User: The target is a YunG family protein from Bacillales.

Target sequence: MNNINHEKILKALFEAWSIESSSKWTVSNPASGQCGVTAIVIQEIFGGEIVRTKISDGAWHYYNEIHHRRYDFTESQFDVAPQYEDIRSTREEAFSDTNLDQYTYLIKSFKNALGMV

Starting nanobody, numbered sequentially along the chain: QVQLVESGGALVQPGGSLRLSCAASGFTSSLALARWYRQAPGKEREWVAGMVLSISRASYEDSVKGRFTISRDDARNTVYLQMNSLKPEDTAVYYCNVYAVEPYWGQGTQVTVSS

Backbone model:
Amino acid sequence: MNNINHEKILKALFEAWSIESSSKWTVSNPASGQCGVTAIVIQEIFGGEIVRTKISDGAWHYYNEIHHRRYDFTESQFDVAPQYEDIRSTREEAFSDTNLDQYTYLIKSFKNALGMV
Amino acid sequence: QVQLVESGGALVQPGGSLRLSCAASGFTSSLALARWYRQAPGKEREWVAGMVLSISRASYEDSVKGRFTISRDDARNTVYLQMNSLKPEDTAVYYCNVYAVEPYWGQGTQVTVSS
């Protein structure tokens, strides 16, 4: 079973995330508000499924399942990790959490941080 | 196996300086994010400074800007917090936090600013 390079992906995401990929971005919490747009970009590049779980305020939290493994690349935004239910979701559902400008920014900046041309 | 060890906490007079260290060991890979937090007695833990390590982007909480500097030494896998112009309100236990694929915390080091 092929594994993605979780650490390399996280390093690239921390470099790429900004106020342009989420209005909730802060220097102390760069992953804040990034879950939908990040799940979409990760699926676009690495494949797999988008999955979701409800968090304590009733909102949906989006993340990835790749080769039957859970990856929550935006887990660092939470003080306490969510209870992961891994509910099947879609690109369309995750996109309700973002917009075209944020997506366009993140996919470009993340590819650049990974060294993809 | 992964360990973070903070050091450098001490008792110091107002206006003094301290340098905190956070030595990381047991990591087989690069760290992505390093942060310093502090917790005063009876208070919630608060963020103080952070660095996105791949690009050395430093950031600071407003009350420490200009007085504190976060830095790193990749050869020693160590992150530092230089604290200048210390005030009594800086008295706290200071914690190092790093992120690789999951968060890791140090045990904390006590800084006391008192005459």
């Amino acid at each position: 079973m092929n594994n993605i390079n979780h650490e390399k992906i996280l390093k690239a995401l921390f470099e790429a995330w900004s106020i342009e990929s989420s209005s909730k971005w802060t220097v102390s919490n760069p992953a804040s508000g990034q879950c939908g747009v990040t799940a979409i970009v990760i699926q676009e590049i690495f494949g797999g499924e988008i999955v979701r779980t409800k968090i304590s305020d009733g909102a949906w939290h989006y993340y990835n399942e790749i080769h039957h493994r859970r990856y929550d690349f935006t887990e660092s935004q939470f003080d306490v990790a969510p209870q992961y239910e891994d509910i099947r979701s879609t690109r369309e559902e995750a996109f309700s959490d973002t917009n075209l400008d944020q997506y366009t920014y993140l996919i470009k900046s993340f590819k650049n941080a990974l060294g993809m041309v | 196996q992964v360990q973070l060890v903070e050091s450098g906490g001490a008792l110091v007079q107002p206006g003094g300086s301290l340098r905190l260290s956070c030595a990381a060991s047991g990591f087989t890979s690069s760290l992505a994010l390093a942060r310093w937090y502090r917790q005063a007695p009876g208070k919630e833990r608060e963020w103080v400074a952070g660095m996105v390590l791949s690009i050395s982007r430093a950031s600071y909480e407003d009350s420490v800007k200009g007085r504190f500097t976060i830095s790193r030494d990749d050869a020693r896998n160590t992150v530092y917090l230089q604290m200048n112009s210390l005030k009594p309100e800086d008295t706290a236990v200071y914690y190092c936090n790093v992120y690789a694929v999951e968060p890791y915390w140090g045990q904390g080091t006590q800084v006391t600013v008192s005459s």

Reply: Every structure and binding outcome here comes from computation, and none from experiment.

User: What happens with S29L in the binder's CDR1 and V101L in its CDR3?

Reply: This mutant is predicted to bind more weakly than the starting design. S29 hydrogen-bonds to target E7, and V101 rests against target H6 and E7. Leucine cannot make that side-chain hydrogen bond, which may matter, but the mutant has no reliable pose in which to check. The starting sequence remains the working design.

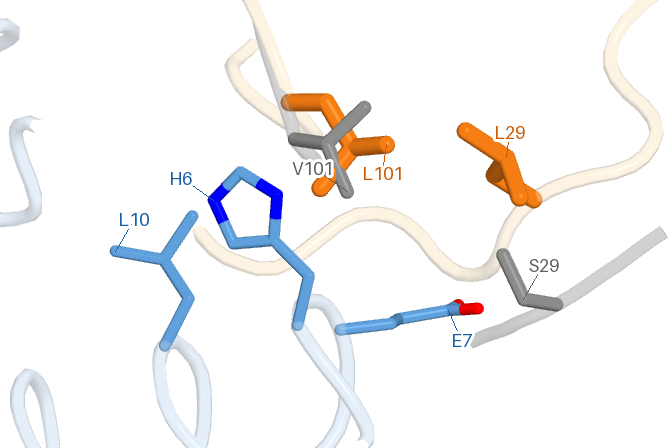
V101L and S29L near target H6, E7 and L10, with old side chains gray, new ones orange and target residues blue. Throughout, dashed lines are the polar contacts of just the one model drawn; the text goes by what most predictions agree on, which may be fewer bonds.

User: And V101I alone?

Reply: The prediction is essentially unchanged. Isoleucine keeps valine's branched shape and its contact with target E7, but no longer meets H6. The extra carbon seems to add nothing useful, and V101 stays.

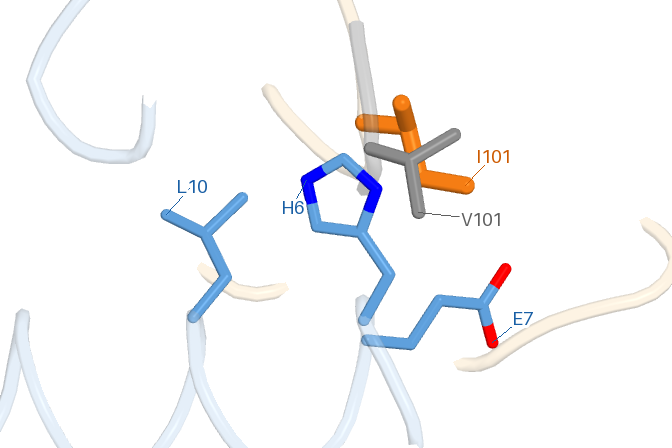
V101I beside target H6, E7 and L10.

User: What about S30F, A32G and L33Q in CDR1, with Y99W in CDR3?

Reply: That mutant comes out behind in the prediction and is dropped. In the working design, S30 and A32 touch target K11, while A32, L33 and Y99 gather around target F14. Removing a methyl group and making L33 polar could weaken this hydrophobic cluster, though the new placement is too uncertain to single out a mutation.

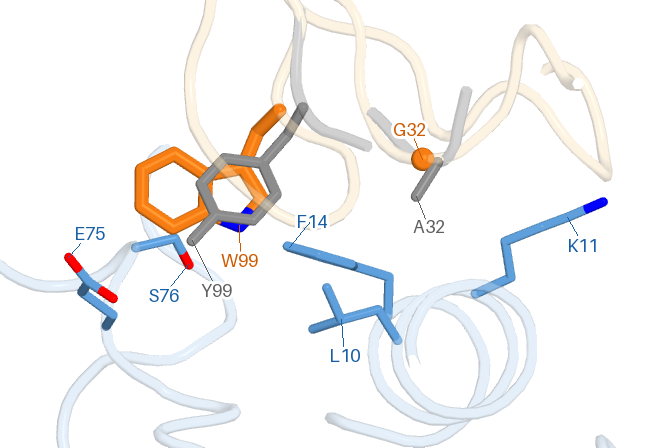
Y99W and A32G, overlaid on the earlier pose, with target L10, K11, F14, E75 and S76.

User: How does A32L do?

Reply: It is predicted to bind more tightly and becomes the working design. Alanine touches target K11 and F14, and leucine also reaches L10. These residues lie on one face of a helix, where leucine appears to fit the nonpolar surface formed by L10, F14 and the stem of K11. Elsewhere, binder L33, R35 and R57 gain packing against target P30, S28 and W25 respectively, while binder W47 loses target V27 and V101 loses H6.

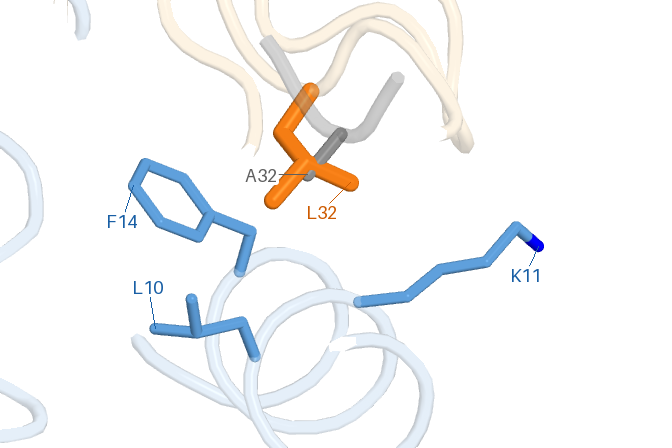
A32L against target L10, K11 and F14.

User: Suppose CDR1 takes S29I and L33A, and CDR2 takes M51W and R57M.

Reply: Predicted binding is much weaker, so none is kept. Alanine is probably too short to replace L33 against target F14 and P30, and isoleucine cannot reproduce the S29 hydrogen bond to target E7. R57 had rested on target W25, while M51 only grazed V27. Without a dependable model of this complex, the causes remain guesses.

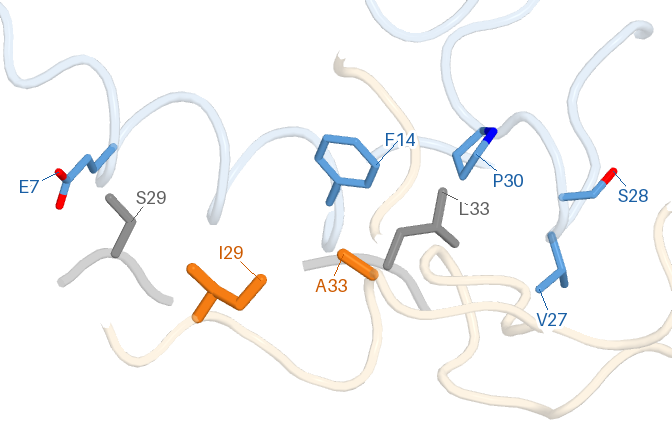
L33A and S29I, overlaid on the earlier pose, with target E7, F14, V27, S28 and P30.

User: What do L33W in CDR1 and S54V in CDR2 do?

Reply: They put the mutant far ahead in the prediction, and both enter the working design. Tryptophan keeps leucine's contacts with target F14 and P30, adds target S28, N29 and S76, and hydrogen-bonds to the backbone of target V27. Its broad ring and NH donor seem well suited to bridging the helix and the neighboring loop. V54 extends serine's contact with target E15 to K11 and F14, and V52 gains target P30. The gain comes despite binder S29 losing its hydrogen bond to E7 and R35 letting go of target S28, and it belongs to the pair jointly.

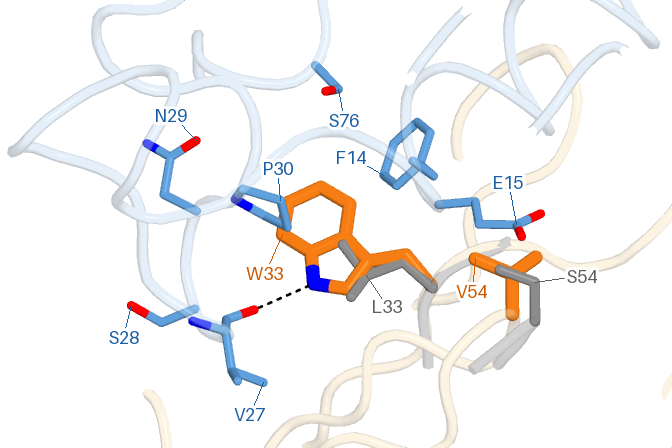
L33W and S54V among target F14, E15, V27, S28, N29, P30 and S76.

User: What about L32F with V52I in CDR2?

Reply: The mutant is predicted to bind far more weakly, and both are set aside. F32 keeps target L10, K11 and F14 and adds E7, while I52 keeps target V27 and P30 and adds W25. The contacts therefore do not explain the loss, although a rigid ring might fit the helix less comfortably than leucine.

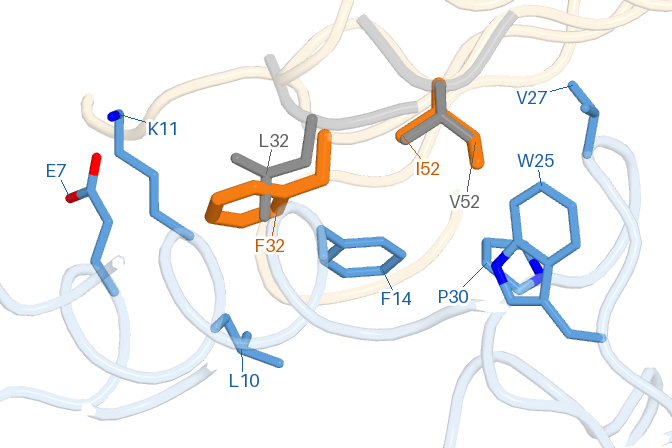
L32F and V52I with target E7, L10, K11, F14, W25, V27 and P30.

User: And V54Y with V101R?

Reply: This pair falls far behind in the prediction, with no trustworthy pose, and both valines stay. V54 sits against target K11, F14 and E15, where tyrosine may be too bulky. V101 touches target E7, which might seem a natural partner for arginine, but no benefit from opposite charges is evident.

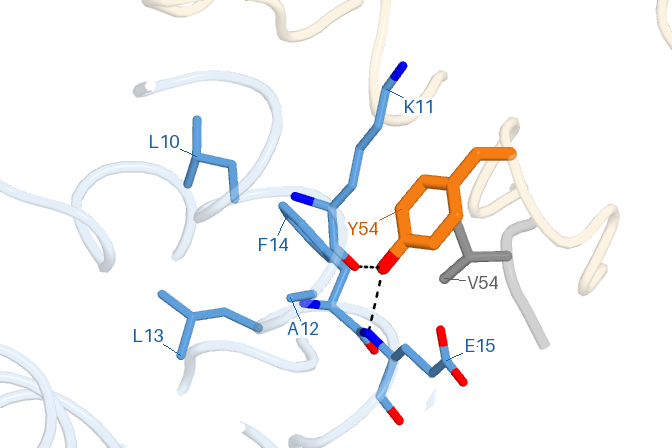
V54Y beside the target stretch from L10 to E15.

User: How do S29G and the CDR2 mutation A58T fare?

Reply: Much weaker binding is predicted, and neither is carried forward. S29 had packed against target E7 and A58 had brushed V27, but neither replacement holds a consistent contact. Binder R57 also leaves target W25. Glycine may loosen CDR1, though these modest contact losses hardly account for so large a drop.

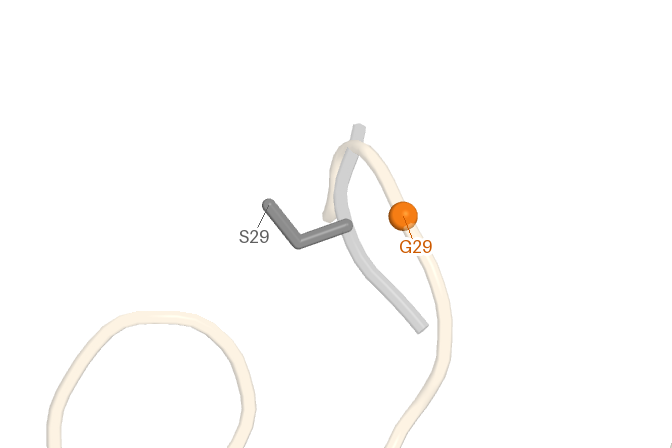
Close-up of S29G, with the old binder overlaid on the new pose and no target residue near enough to draw.

User: What if CDR1 gets S30R and L32V?

Reply: The mutant comes out far behind in the prediction and is discarded. S30 only skims target E7 and K11, whereas L32 packs against L10, K11 and F14. Valine may not reach that surface as well, and arginine brings positive charge near K11. The pose is too uncertain to confirm either idea.

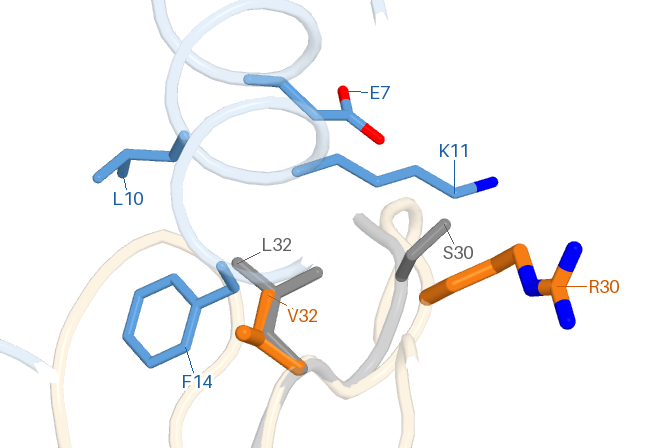
L32V and S30R, overlaid on the earlier pose, with target E7, L10, K11 and F14.

User: And T28A with L32M, also in CDR1?

Reply: These are predicted to bind much more weakly, so the working design stands. Position 28 barely reaches target E7 either way, and methionine meets the same L10, K11 and F14 as leucine. However, binder W33 loses its hydrogen bond to target V27 and its packing on target S28 and N29. New hydrogen bonds from binder S30 to E7 and R35 to the target S28 backbone, plus a V101 contact with H6, do not compensate. This suggests that the seating of W33 matters more.

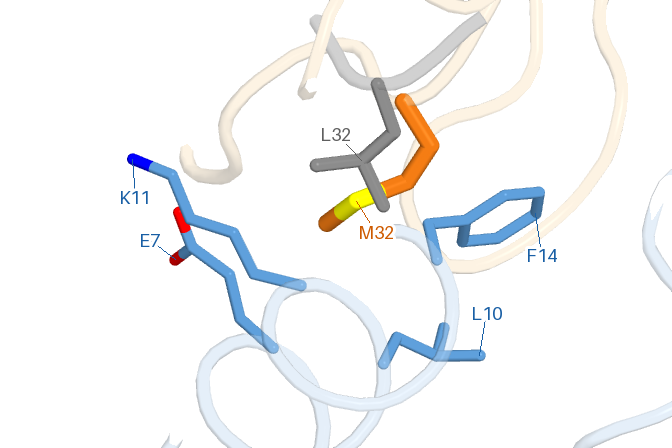
L32M with target E7, L10, K11 and F14.

User: What comes of V54P together with P103H in CDR3?

Reply: Tighter binding is predicted, and both join the working design. P103 had no consistent target contact, but histidine packs against target S76 and hydrogen-bonds to its backbone. P54 keeps valine's contacts with target F14 and E15 while losing K11. Binder Y99 gains a hydrogen bond to target E75, and S29 regains its bond to E7. A new polar anchor and a stiffer CDR2 are both plausible contributors.

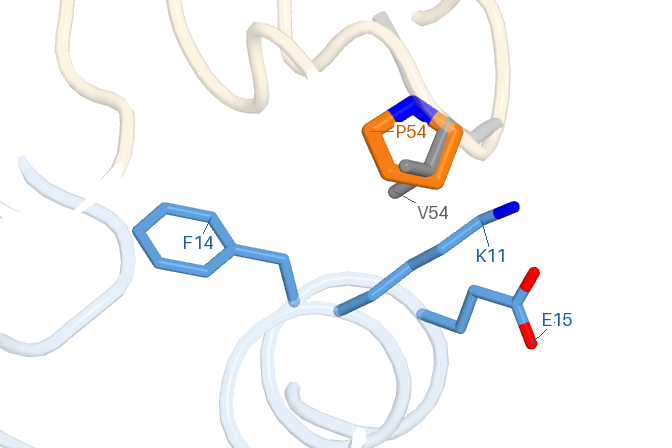
V54P beside target K11, F14 and E15.

User: What does V52I do by itself here?

Reply: It comes out about level in the prediction, so V52 stays. Isoleucine adds target W25 to valine's contacts with F14, V27 and P30, and binder P54 gains K11. Meanwhile, R57 loses target V27 and V101 loses L10, so gains and losses may cancel. This tolerance points toward L32F as the trouble in the earlier pairing, although the background has since changed.

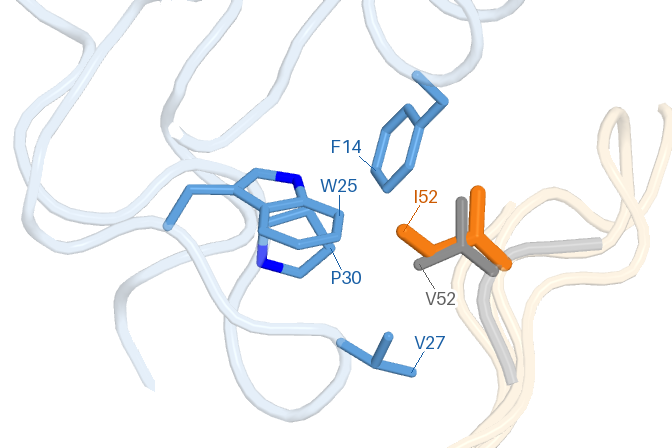
V52I among target F14, W25, V27 and P30.

User: How about S29H and S30E?

Reply: Predicted binding hardly moves, and the pair is not adopted. Histidine preserves serine's hydrogen bond and packing with target E7. S30 had no steady partner, while glutamate lies against target K11 and forms a salt bridge. Exposed salt bridges often yield little because water already solvates both charges well, which may apply here.

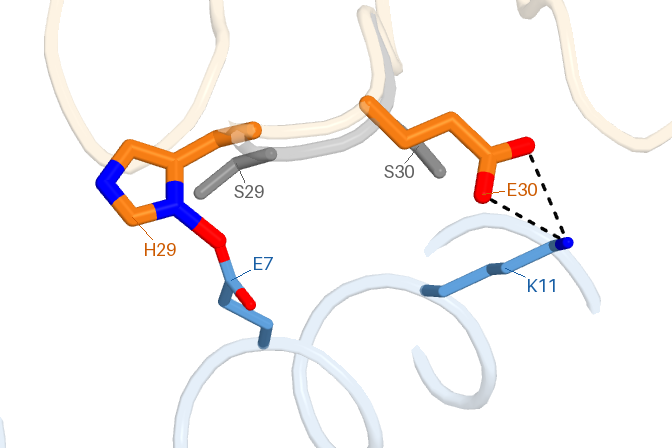
S29H and S30E with target E7 and K11.

User: What happens with Y99H and H103F in CDR3?

Reply: The prediction puts this mutant far behind, and both original residues stay. Y99 packs against target F14 and S76 and hydrogen-bonds to E75, which the shorter histidine may not manage. Phenylalanine lacks the ring nitrogens that let H103 bond to the S76 backbone. Either loss could matter, but no reliable pose emerges to separate them.

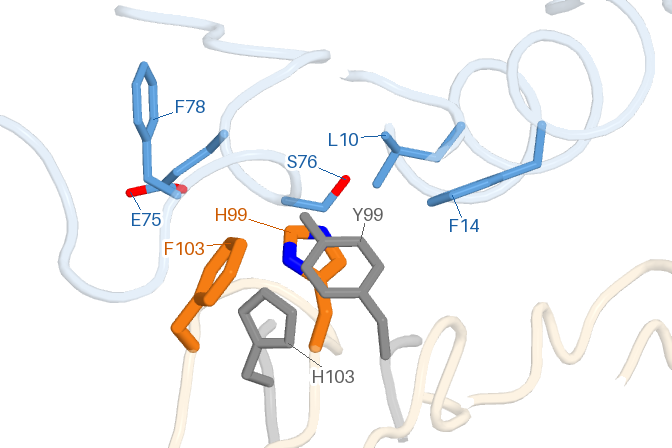
Y99H and H103F near target L10, F14, E75, S76 and F78.

User: What if S29H, S30E and V52I are combined with V101M?

Reply: This mutant is predicted to bind more tightly and becomes the working design. V101 touched only target L10, whereas the longer, flexible methionine lies along H6, E7 and L10. H29 keeps the hydrogen bond to E7, E30 adds a backbone hydrogen bond to E7 and the K11 salt bridge, and I52 adds W25. Binder P54 gains K11, while R57 loses V27 and Y99 loses its bond to E75. The other mutations were neutral earlier, making methionine an attractive explanation, but it is never tested alone and the combination may be needed.

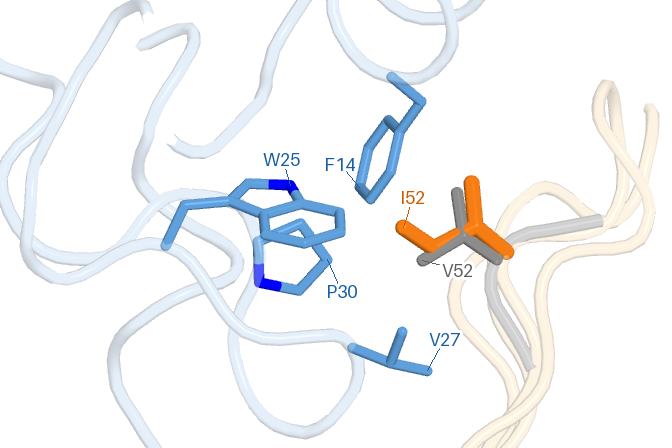
V52I with target F14, W25, V27 and P30.

User: And L32T with G50H, R57K and A58I in CDR2?

Reply: Binding is predicted to be far weaker, and all are dropped. Threonine puts a short, polar side chain where L32 covers target L10, K11 and F14. G50, R57 and A58 only brush the target loop around V27, though added bulk at 50 or 58 could crowd it. With the placement unresolved, these remain inferences.

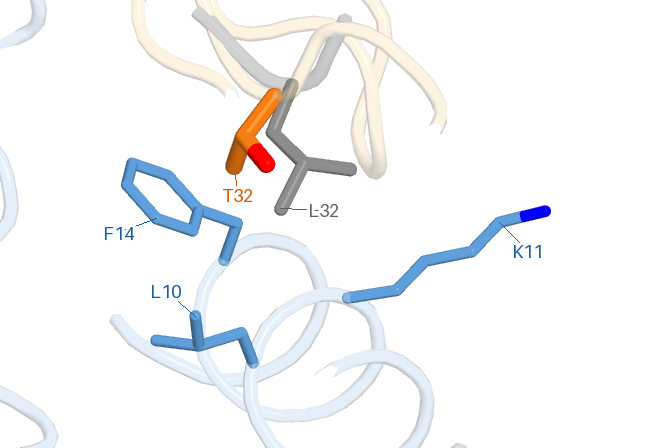
L32T, overlaid on the earlier pose, with target L10, K11 and F14.

User: What about P54V with Y99P?

Reply: The mutant lands far behind in the prediction and is not kept. V54 retains target K11 and E15 and adds F14, but P99 loses tyrosine's packing on F14 and scarcely reaches S76. Binder H29 and H103 also lose their hydrogen bonds, and M101 leaves target E7. Since valine served at 54 before, the likelier cause is proline removing the aromatic ring and reshaping CDR3.

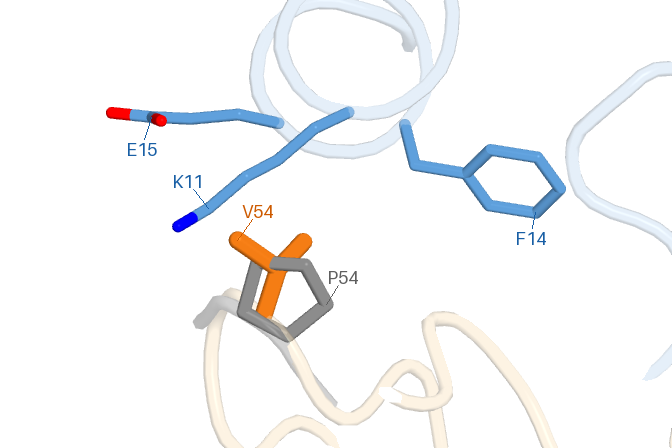
P54V beside target K11, F14 and E15.

User: How do M51V and I52M in CDR2 fare with Y99W and M101R?

Reply: They are predicted to bind much more weakly, leaving the working design unchanged. M51 is marginal at target V27, but I52 packs against F14, W25, V27 and P30, Y99 against F14 and S76, and M101 against H6, E7 and L10. Altering those shapes and adding a charge may disturb several fitted surfaces at once, though no credible pose shows how.

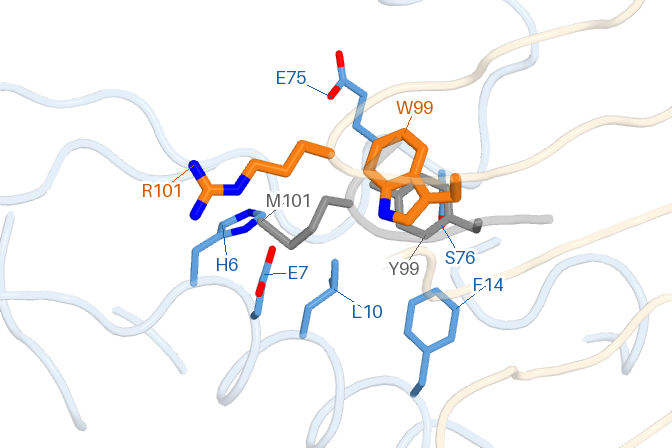
Y99W and M101R near target H6, E7, L10, F14, E75 and S76.

User: Which design is best overall, and what does this target want from a binder?

Reply: The best carries S29H, S30E, A32L, L33W, V52I, S54P, V101M and P103H. It has a confidently modelled interface and is predicted to bind far more tightly than the start.

Its sequence is: QVQLVESGGALVQPGGSLRLSCAASGFTHELLWARWYRQAPGKEREWVAGMILPISRASYEDSVKGRFTISRDDARNTVYLQMNSLKPEDTAVYYCNVYAMEHYWGQGTQVTVSS

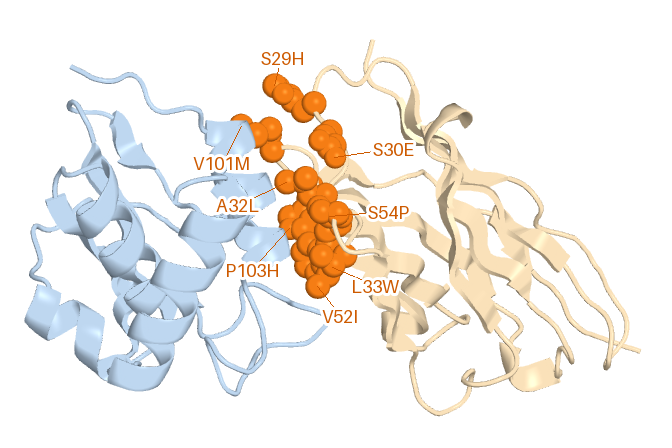
The whole final complex, with the target pale blue, the binder pale orange and side chains that differ from the start as orange spheres.

The predictions favor a hydrophobic core around target F14. Binder position 32 suits leucine, the only gain traced to a single mutation. Tryptophan at 33 spans F14 and the target loop from V27 to P30, and tyrosine at 99 covers F14 and S76. Valine or isoleucine at 52 lies against the same loop, and compact proline or valine at 54 meets the helix near E15.

Around that core, the predictions favor a hydrogen-bonding serine or histidine at 29 for target E7, and histidine at 103 for the S76 backbone. Glutamate at 30 for target K11 and methionine at 101 along H6, E7 and L10 are favored as part of a combination.

The changes to avoid, with the caution that all were tested alongside others, are replacing L32 or Y99, putting a small or polar residue at 33, removing the hydrogen-bonding group at 29 or 103, and introducing tyrosine at 54 or arginine at 30 or 101.